The target was a DUF3298 domain-containing protein from Oceanivirga salmonicida.

Target sequence: MKKILGSLIIAMTLLSCNGANNSTGSVSVDNTEAHALNNVKENVLFESKVYETYMSKDGYKTIFVQEEILKDKAANPENKISSIITKDNKVVKTEEILTPDMEKMYTENIMNDIKNSKEGVFFEEAKVELKNSVIVLNEDKIIFVFPLETIAPRSSGMPRFVYEYNK

Starting minibinder sequence: SDAARRLIEMFASFSPDNKDEMKEILKELKEEYKDNEEIVAVLEYVMEELKENPDDPDDFERIMRMLVIVIILIEESQ

Here is the predicted structure of the unmutated complex.
């Protein structure tokens, strides 16, 4: 089930006021680089959130969140994903969902699916690390969702890999 | 709720240096929503992550995204 939380806005805004002509008399060369290195908060123009709730047969509940963040009118929006999994009103950590053997098996399955995919769908040297994916438990399935531009070009979206979950 | 609004305002002030203030807001939320076991569970998870994690920017960003889930749960509880 998909629910839209469009009115909840989380904005990180930074107003950086360097004194005019302080260091060089030029804004574009020195101050831009130093500004980026000072952990300056991002200026957020637009942010929206969409979330989905999933339930597994074993009683795991997953809340999956997608965020779209626009920082610059000329840039592509950033997309961030996250999830939390609970069971019996307790947060479930990844190591409780996946044993080391399961991590190896699913990583191999994902790599094989990438190798068997059409040319251009994934980056040629895509590196699959499950820690960089978001896990969803739905019915008897486990779903690994990778953020935009991590293992595939933006035109491929956020790749999803669905497997049987036998725990 | 006023505590959820305060948490959102805290995002705007940025900095891992706000962890102590963030922990206090989370304690207030935990007490306010103590009868909601799911909200309490997620709040306890976030508080533990704040306690254990260094000031690594990636860990901080992950924790901030978990706070979005807390806000969602609070909004749904109304």
């Amino acid at each position: 089930m998909k629910k839209i939380l469009g009115s909840l806005i989380i904005a990180m805004t930074l107003l950086s006021c360097n004194g005019a002509n302080n260091s060089t008399g030029s804004v574009s060369v020195d101050n831009t680089e130093a500004h980026a290195l000072n952990n300056v908060k991002e200026n957020v123009l637009f942010e929206s959130k969409v979330y989905e709730t999933y339930m597994s047969k074993d009683g795991y509940k997953t809340i999956f969140v997608q965020e779209e963040i626009l920082k610059d009118k000329a840039a592509n929006p950033e997309n961030k994903i996250s999830s939390i999994i609970t069971k019996d009103n307790k947060v479930v950590k990844t190591e409780e969902i996946l044993t080391p053997d399961m991590e190896k098996m699913y990583t191999e399955n994902i790599m094989n699916d990438i190798k068997n995919s059409k040319e251009g769908v994934f980056f040629e040297e895509a590196k699959v690390e499950l820690k960089n994916s978001v896990i969803v438990l739905n019915e008897d399935k486990i779903i690994f969702v990778f953020p935009l531009e991590t293992i595939a070009p933006r035109s491929s979206g956020m790749p999803r890999f669905v497997y049987e979950y036998n725990k | 709720s006023d505590a959820a609004r305060r948490l959102i305002e805290m995002f705007a002030s940025f900095s891992p240096d706000n962890k102590d203030e963030m922990k206090e807001i989370l304690k207030e939320l935990k007490e306010e929503y103590k009868d909601n076991e799911e909200i309490v569970a997620v709040l306890e998870y976030v508080m533990e992550e704040l306690k254990e994690n260094p000031d690594d920017p990636d860990d901080f960003e992950r924790i901030m995204r978990m706070l979005v889930i807390v806000i969602i749960l609070i909004e749904e509880s109304q």

All structures and binding effects described here were predicted by computation, and none should be taken as an experimental result.

## Variant 1: positions 41, 65 and 69

With methionine in place of Ala41 in the binder's third helix, and glutamate in place of Arg65 and valine in place of Ile69 in its fourth, the modelled interface deteriorated. Neither the starting design nor this variant could be placed reliably on the target, so no contacts explained the difference. The starting design remained the current lead.

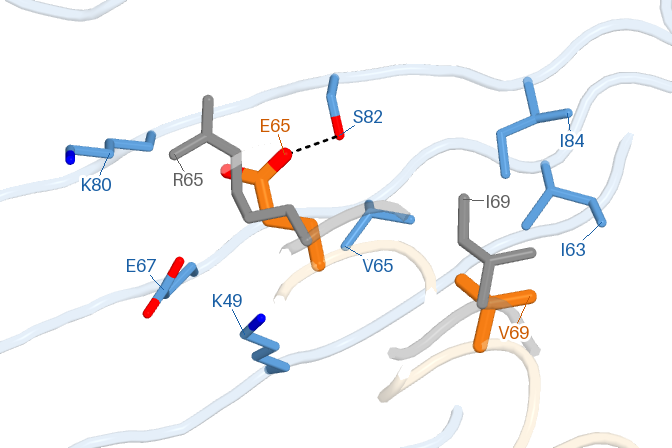
Glutamate in place of Arg65 and valine in place of Ile69 near target Val65, Glu67 and Ile84, with old side chains gray, new ones orange and target residues blue. Dashes in these pictures mark polar contacts in a single prediction; only those that persist from model to model count as bonds in the text.

## Variant 2: position 38

Arginine in place of Glu38, in the third helix, caused the modelled interface to deteriorate. The substitution reversed a charge, but the binding mode stayed uncertain and the loss could not be traced to any target residue.

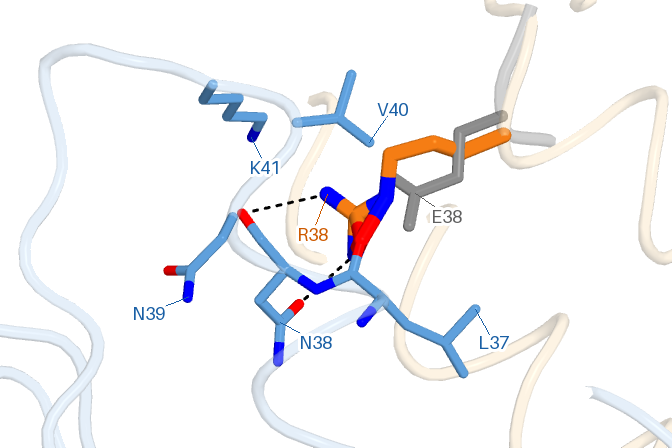
Arginine in place of Glu38 near target Leu37 to Lys41, with the old binder overlaid on the new pose.

## Variant 3: position 38

When glutamine was put in place of Glu38, the modelled interface deteriorated. Glutamine kept the shape of glutamate without its charge. Together with the arginine result, this suggested that the negative charge was useful, although there was still no dependable pose to show why.

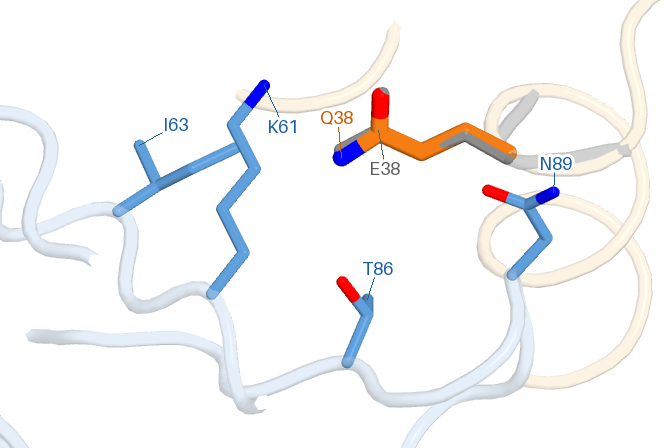
Glutamine in place of Glu38 near target Lys61, Thr86 and Asn89, with the old binder overlaid on the new pose.

## Variant 4: position 41

Serine in place of Ala41 improved the modelled interface greatly. The binder now took up a well-defined position, with Ser41 lying against target Lys90 and donating or accepting a hydrogen bond at the backbone of target Val91. A hydroxyl on a small side chain could reach this loop's main chain with little added bulk, and probably helped to anchor the third helix. This variant became the current lead.

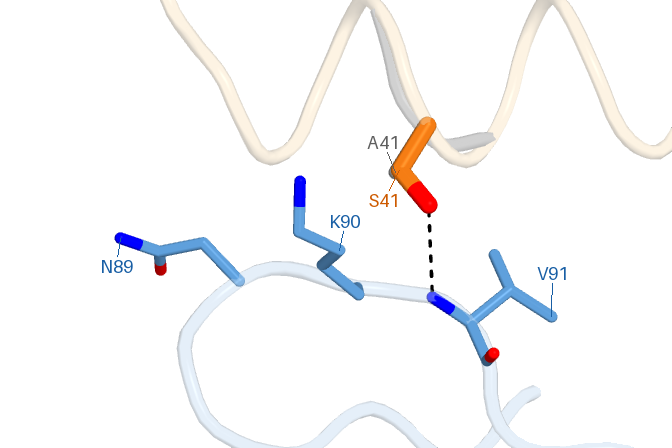
Serine in place of Ala41 beside target Asn89, Lys90 and Val91, with the old binder overlaid on the new pose.

## Variant 5: positions 45 and 71

Lysine in place of Tyr45 and valine in place of Ile71 were tested together, and the modelled interface deteriorated sharply. The binder no longer had a dependable pose. In the current lead, the ring of Tyr45 covered target Ile84 and Val91, whereas Ile71, in the fourth helix, had no lasting contact with the target. Putting a charge over that hydrophobic patch was the likelier cause, though it was not tested alone.

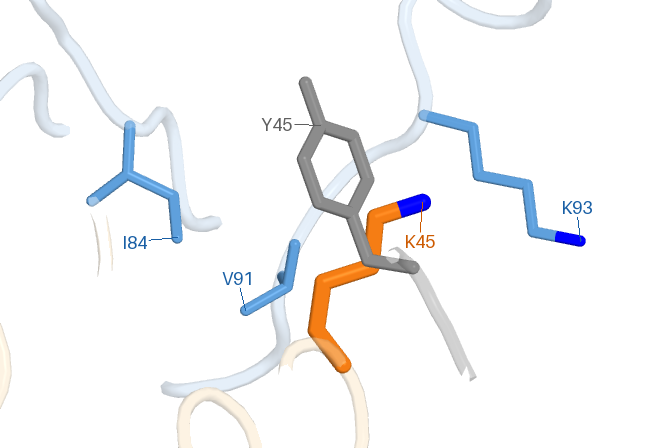
Lysine in place of Tyr45 near target Ile84, Val91 and Lys93.

## Variant 6: position 68

Arginine in place of Val68, in the fourth helix, left the modelled interface essentially unchanged. Valine had rested against target Lys49, while arginine lay along target Glu67 and formed salt bridges with it and with target Glu47. Exposed ion pairs compete with water, which may explain why they brought no net gain. The current lead kept valine.

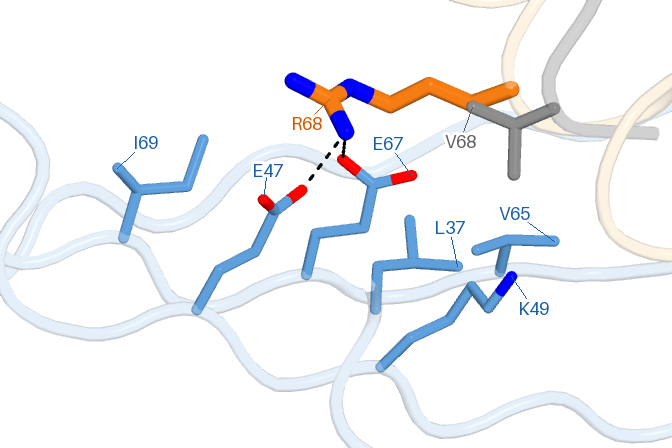
Arginine in place of Val68 near target Glu47, Lys49 and Glu67.

## Variant 7: positions 38 and 45

With phenylalanine in place of Glu38 and tryptophan in place of Tyr45, the modelled interface deteriorated severely and the pose became uncertain. Glu38 had formed a salt bridge with target Lys61, hydrogen bonded to target Thr86 and touched target Asn89. Phenylalanine could supply neither polar interaction, and tryptophan may have been too large for the tyrosine site over target Ile84 and Val91. Either could have been responsible.

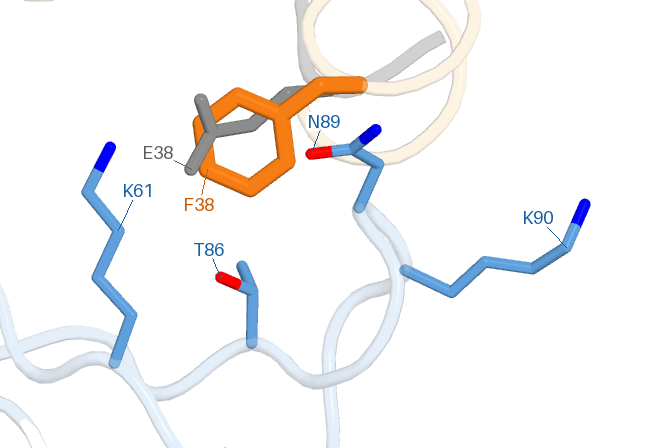
Phenylalanine in place of Glu38 near target Lys61, Thr86 and Asn89, with the variant overlaid on the earlier pose.

## Variant 8: positions 61, 66 and 72

Leucine in place of Glu61, glutamine in place of Met66 and glutamate in place of Ile72, all in the fourth helix, made the modelled interface deteriorate markedly. No reliable pose remained. Glu61 had paired with target Lys80, Ile72 had leaned on target Tyr51, and Met66 had only grazed target Ser82 to Ile84. Both the lost ion pair and the new charge at a hydrophobic contact were plausible causes.

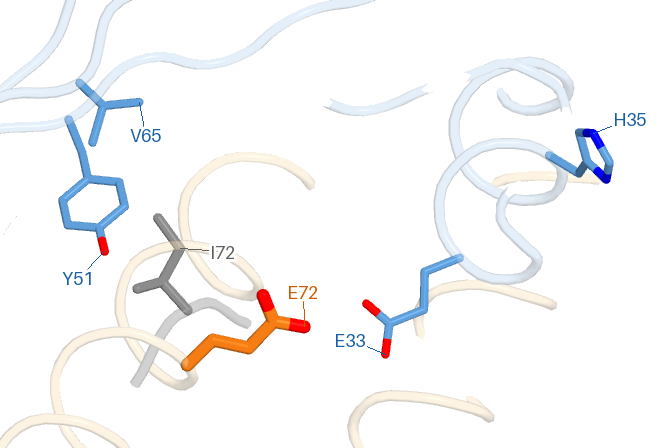
Glutamate in place of Ile72 near target His35, Tyr51 and Val65.

## Variant 9: positions 38 and 48

Aspartate in place of Glu38 was combined with valine in place of Glu48, also in the third helix. The modelled interface deteriorated by a wide margin, and the binder's placement became unclear. Aspartate kept the charge but may have been too short to reach target Lys61 and Thr86, while valine could not replace the salt bridge between Glu48 and target Lys93. The two effects could not be separated.

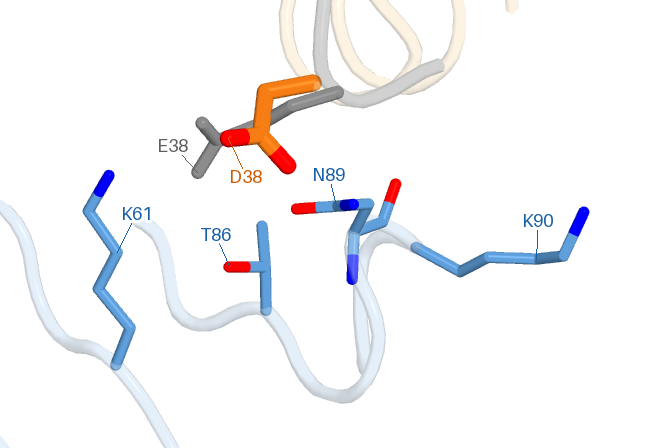
Aspartate in place of Glu38 near target Lys61, Thr86 and Asn89, with the variant overlaid on the earlier pose.

## Variant 10: positions 69 and 72

With valine in place of Ile69 and alanine in place of Ile72, the modelled interface improved substantially. The binder shifted, leaving Val69 on target Ile63 and Ile84 without the isoleucine's contacts to target Val65 and Ser83. Ala72 kept the contact with target Tyr51 and also reached target Ile63.

Elsewhere, binder Arg65 gained a hydrogen bond to target Ser82 and contact with target Val65, and binder Glu38 settled against target Lys61, although binder Glu76 lost its hydrogen bond to target Tyr51. The smaller side chains probably let the fourth helix fit the target's strands more closely. Both passed into the current lead.

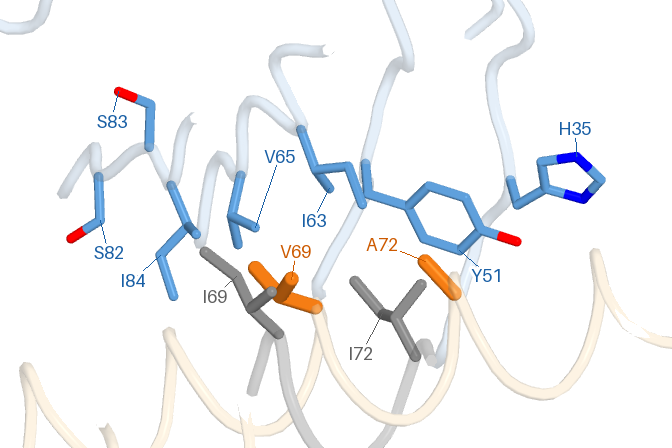
Valine in place of Ile69 and alanine in place of Ile72 near target Tyr51, Ile63, Val65 and Ile84.

## Variant 11: position 9

Leucine in place of Glu9, in the first helix, made no appreciable difference to the modelled interface. Glutamate had made no persistent contact, whereas leucine met target Leu37 in a shifted pose. This hydrophobic contact away from the main site apparently added little, and the substitution was not retained.

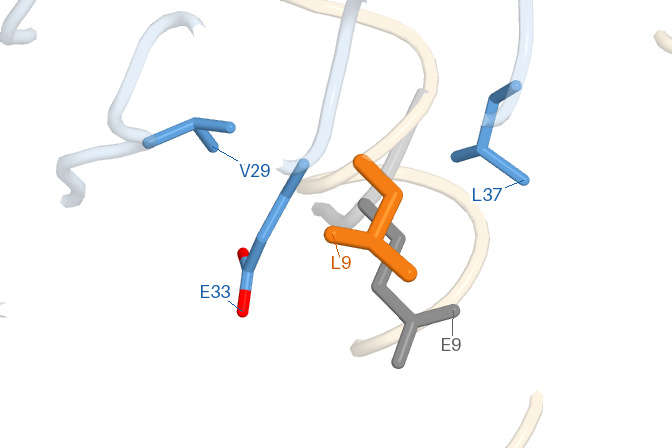
Leucine in place of Glu9 near target Val29, Glu33 and Leu37, with the old binder overlaid on the new pose.

## Variant 12: position 62

Once isoleucine stood in place of Arg62, in the fourth helix, the modelled interface deteriorated. Arginine had only brushed target Ser82, and isoleucine made no lasting contact. The binder moved, however, separating its Phe11 from target Lys49 and its Ala72 from target Ile63. The cost therefore seemed indirect, and the contacts at position 62 did not explain it.

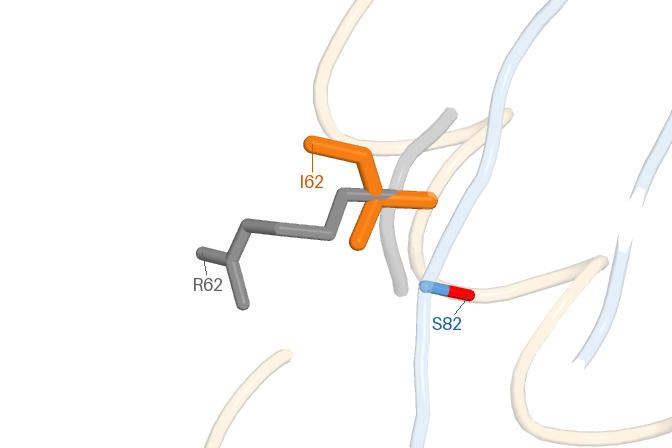
Isoleucine in place of Arg62 near target Ser82.

## Variant 13: position 65

Asparagine in place of Arg65 led the modelled interface to deteriorate steeply. Arginine had lain across target Val65, Glu67 and Lys80, with a salt bridge to Glu67 and a hydrogen bond to target Ser82. Asparagine kept only the Val65 contact and hydrogen bonded to target Lys49, while the pose shifted and binder Ala72 left target Ile63. Giving up both Glu67 and Ser82, with no other residue taking them over, probably accounted for the loss.

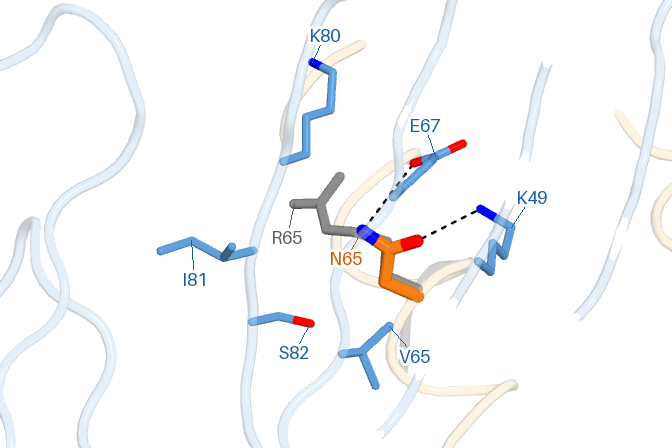
Asparagine in place of Arg65 near target Lys49, Val65, Glu67 and Ser82.

## Variant 14: positions 65, 68 and 77

Serine in place of Arg65, arginine in place of Val68 and alanine in place of Ser77 together improved the modelled interface. Ser65 hydrogen bonded to target Ser82, with backbone as well as side-chain bonding. Arg68 gave up the valine's contacts with target Lys49, Tyr51 and Val65 and took over the salt bridge to target Glu67, despite lying against the like-charged target Lys80. Position 77, in the same helix, had no steady contact before or after.

As the pose shifted, binder Val69 gained target Ser82 and Ser83, and binder Tyr45 moved from target Ile84 to Lys93. Binder Phe11 lost target Lys49, and binder Ala72 lost target Ile63. Since Arg68 alone had been neutral in an earlier design, the gain may have come from dividing the work of Arg65 between two residues, though no variant isolated this. All three substitutions entered the current lead.

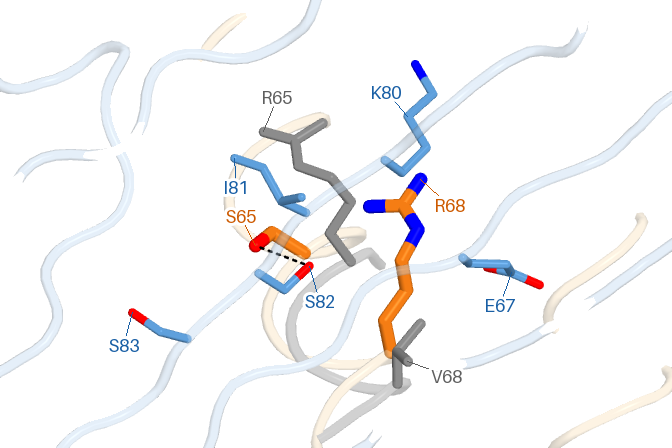
Serine in place of Arg65 and arginine in place of Val68 near target Glu67, Lys80 and Ser82, with the old binder overlaid on the new pose.

## Variant 15: positions 37 and 68

With lysine in place of Glu37, in the third helix, and tyrosine in place of Arg68, the modelled interface deteriorated strongly. Position 37 touched target Asn89 either way. Tyrosine met target Lys49 and Glu67, but offered Glu67 a hydrogen bond instead of a salt bridge.

The binder shifted: its Ser65 lost a hydrogen bond to target Ser82, its Ala72 left target Val65, and its Glu75 lost a salt bridge to target Lys49. New salt bridges from binder Glu61 to target Lys80 and binder Glu76 to target Lys61 did not compensate. The ring may have displaced the helix, although Lys37 also brought positive charge near a lysine-rich loop.

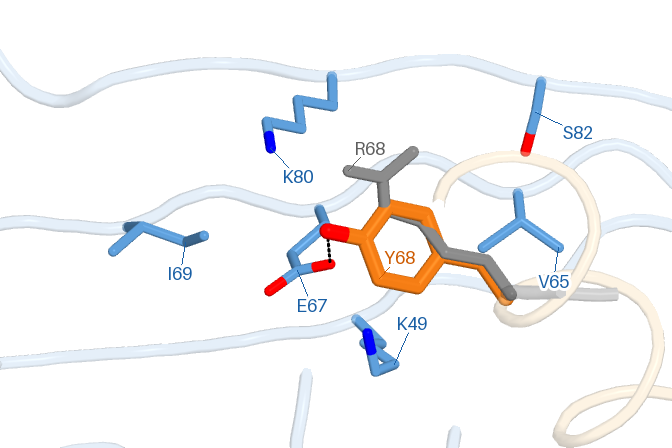
Tyrosine in place of Arg68 near target Lys49, Glu67, Lys80 and Ser82.

## Variant 16: position 66

Aspartate in place of Met66 improved the modelled interface. Both side chains lay against target Ile84, and the contacts offered no clear reason for the gain. A short acidic residue may have suited a target surface carrying many lysines, but no new salt bridge appeared. Asp66 joined the current lead.

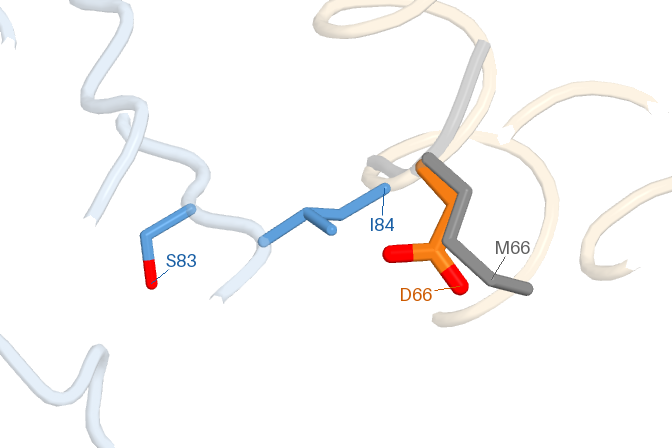
Aspartate in place of Met66 near target Ser83 and Ile84.

## Variant 17: positions 45 and 68

When valine was put in place of Tyr45 and lysine in place of Arg68, the modelled interface deteriorated. Valine still touched target Val91 but no longer reached target Lys93. Lysine kept the salt bridge to target Glu67 but lost contact with target Lys80, along with the close approach of like charges. Each substitution preserved one interaction while covering less of the target, which probably explained their joint cost.

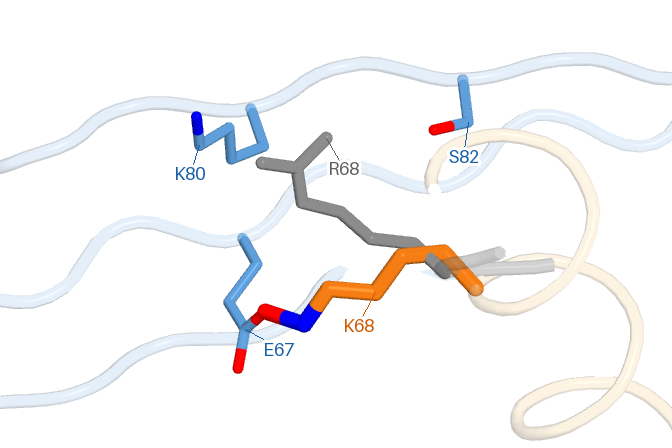
Lysine in place of Arg68 near target Glu67, Lys80 and Ser82.

## Variant 18: positions 38, 66 and 76

Asparagine in place of Glu38, asparagine in place of Asp66 and leucine in place of Glu76 made the modelled interface deteriorate heavily. Asn38 lost the salt bridge to target Lys61 and the hydrogen bond to target Thr86, and only skimmed that site. Asn66 still met target Ile84, while Leu76, in the fourth helix, had looser contact with target Tyr51 than glutamate had. New hydrogen bonds from binder Glu37 and Ser41 to target Asn89 did not offset this. Position 38 was the likeliest cause, but all three substitutions removed negative charge.

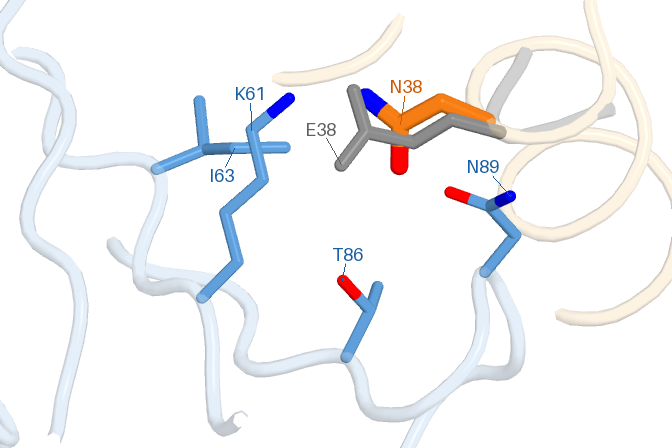
Asparagine in place of Glu38 near target Lys61, Thr86 and Asn89, with the old binder overlaid on the new pose.

## The final design and the target's preferences

Variant 16 was the best design overall. It carried Ser41, Ser65, Asp66, Arg68, Val69, Ala72 and Ala77, and its modelled interface was well defined and greatly improved over the start.

Final sequence: SDAARRLIEMFASFSPDNKDEMKEILKELKEEYKDNEEIVSVLEYVMEELKENPDDPDDFERIMSDLRVVIALIEEAQ

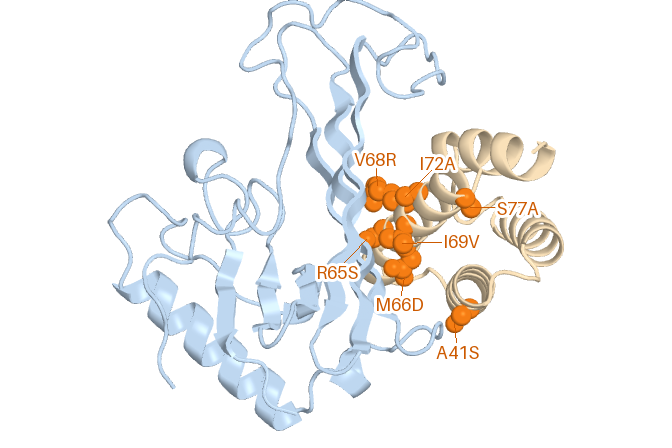
The whole final complex, with the target pale blue, the binder pale orange and the side chains that differ from the start shown as orange spheres.

The predictions favored a binder whose third helix met the target's loop from Asn89 to Lys93 and whose fourth lay across its strands. On the third helix, they favored glutamate at 38 for target Lys61 and Thr86, serine at 41 for the backbone of target Val91, valine at 42 over target Ile84 and Val91, and tyrosine at 45 against target Val91 and Lys93.

On the fourth helix, they favored small hydrophobic residues at 69 and 72, alongside Leu73, over target Tyr51, Ile63, Val65 and Ile84. Target Ser82 and Glu67 were best served by serine at 65 paired with arginine at 68, and aspartate was preferred to methionine at 66. Binder Asp58 and Glu75 added predicted salt bridges to target Lys131 and Lys49.

The predictions argued against replacing Glu38, or shortening Arg65 without providing other ways to engage target Ser82 and Glu67. Less certainly, because these substitutions were tested only in combination, they also disfavored replacing Tyr45, putting a charge at 72, exchanging Arg68 for tyrosine or lysine, and stripping acidic residues from the face presented to this lysine-rich target.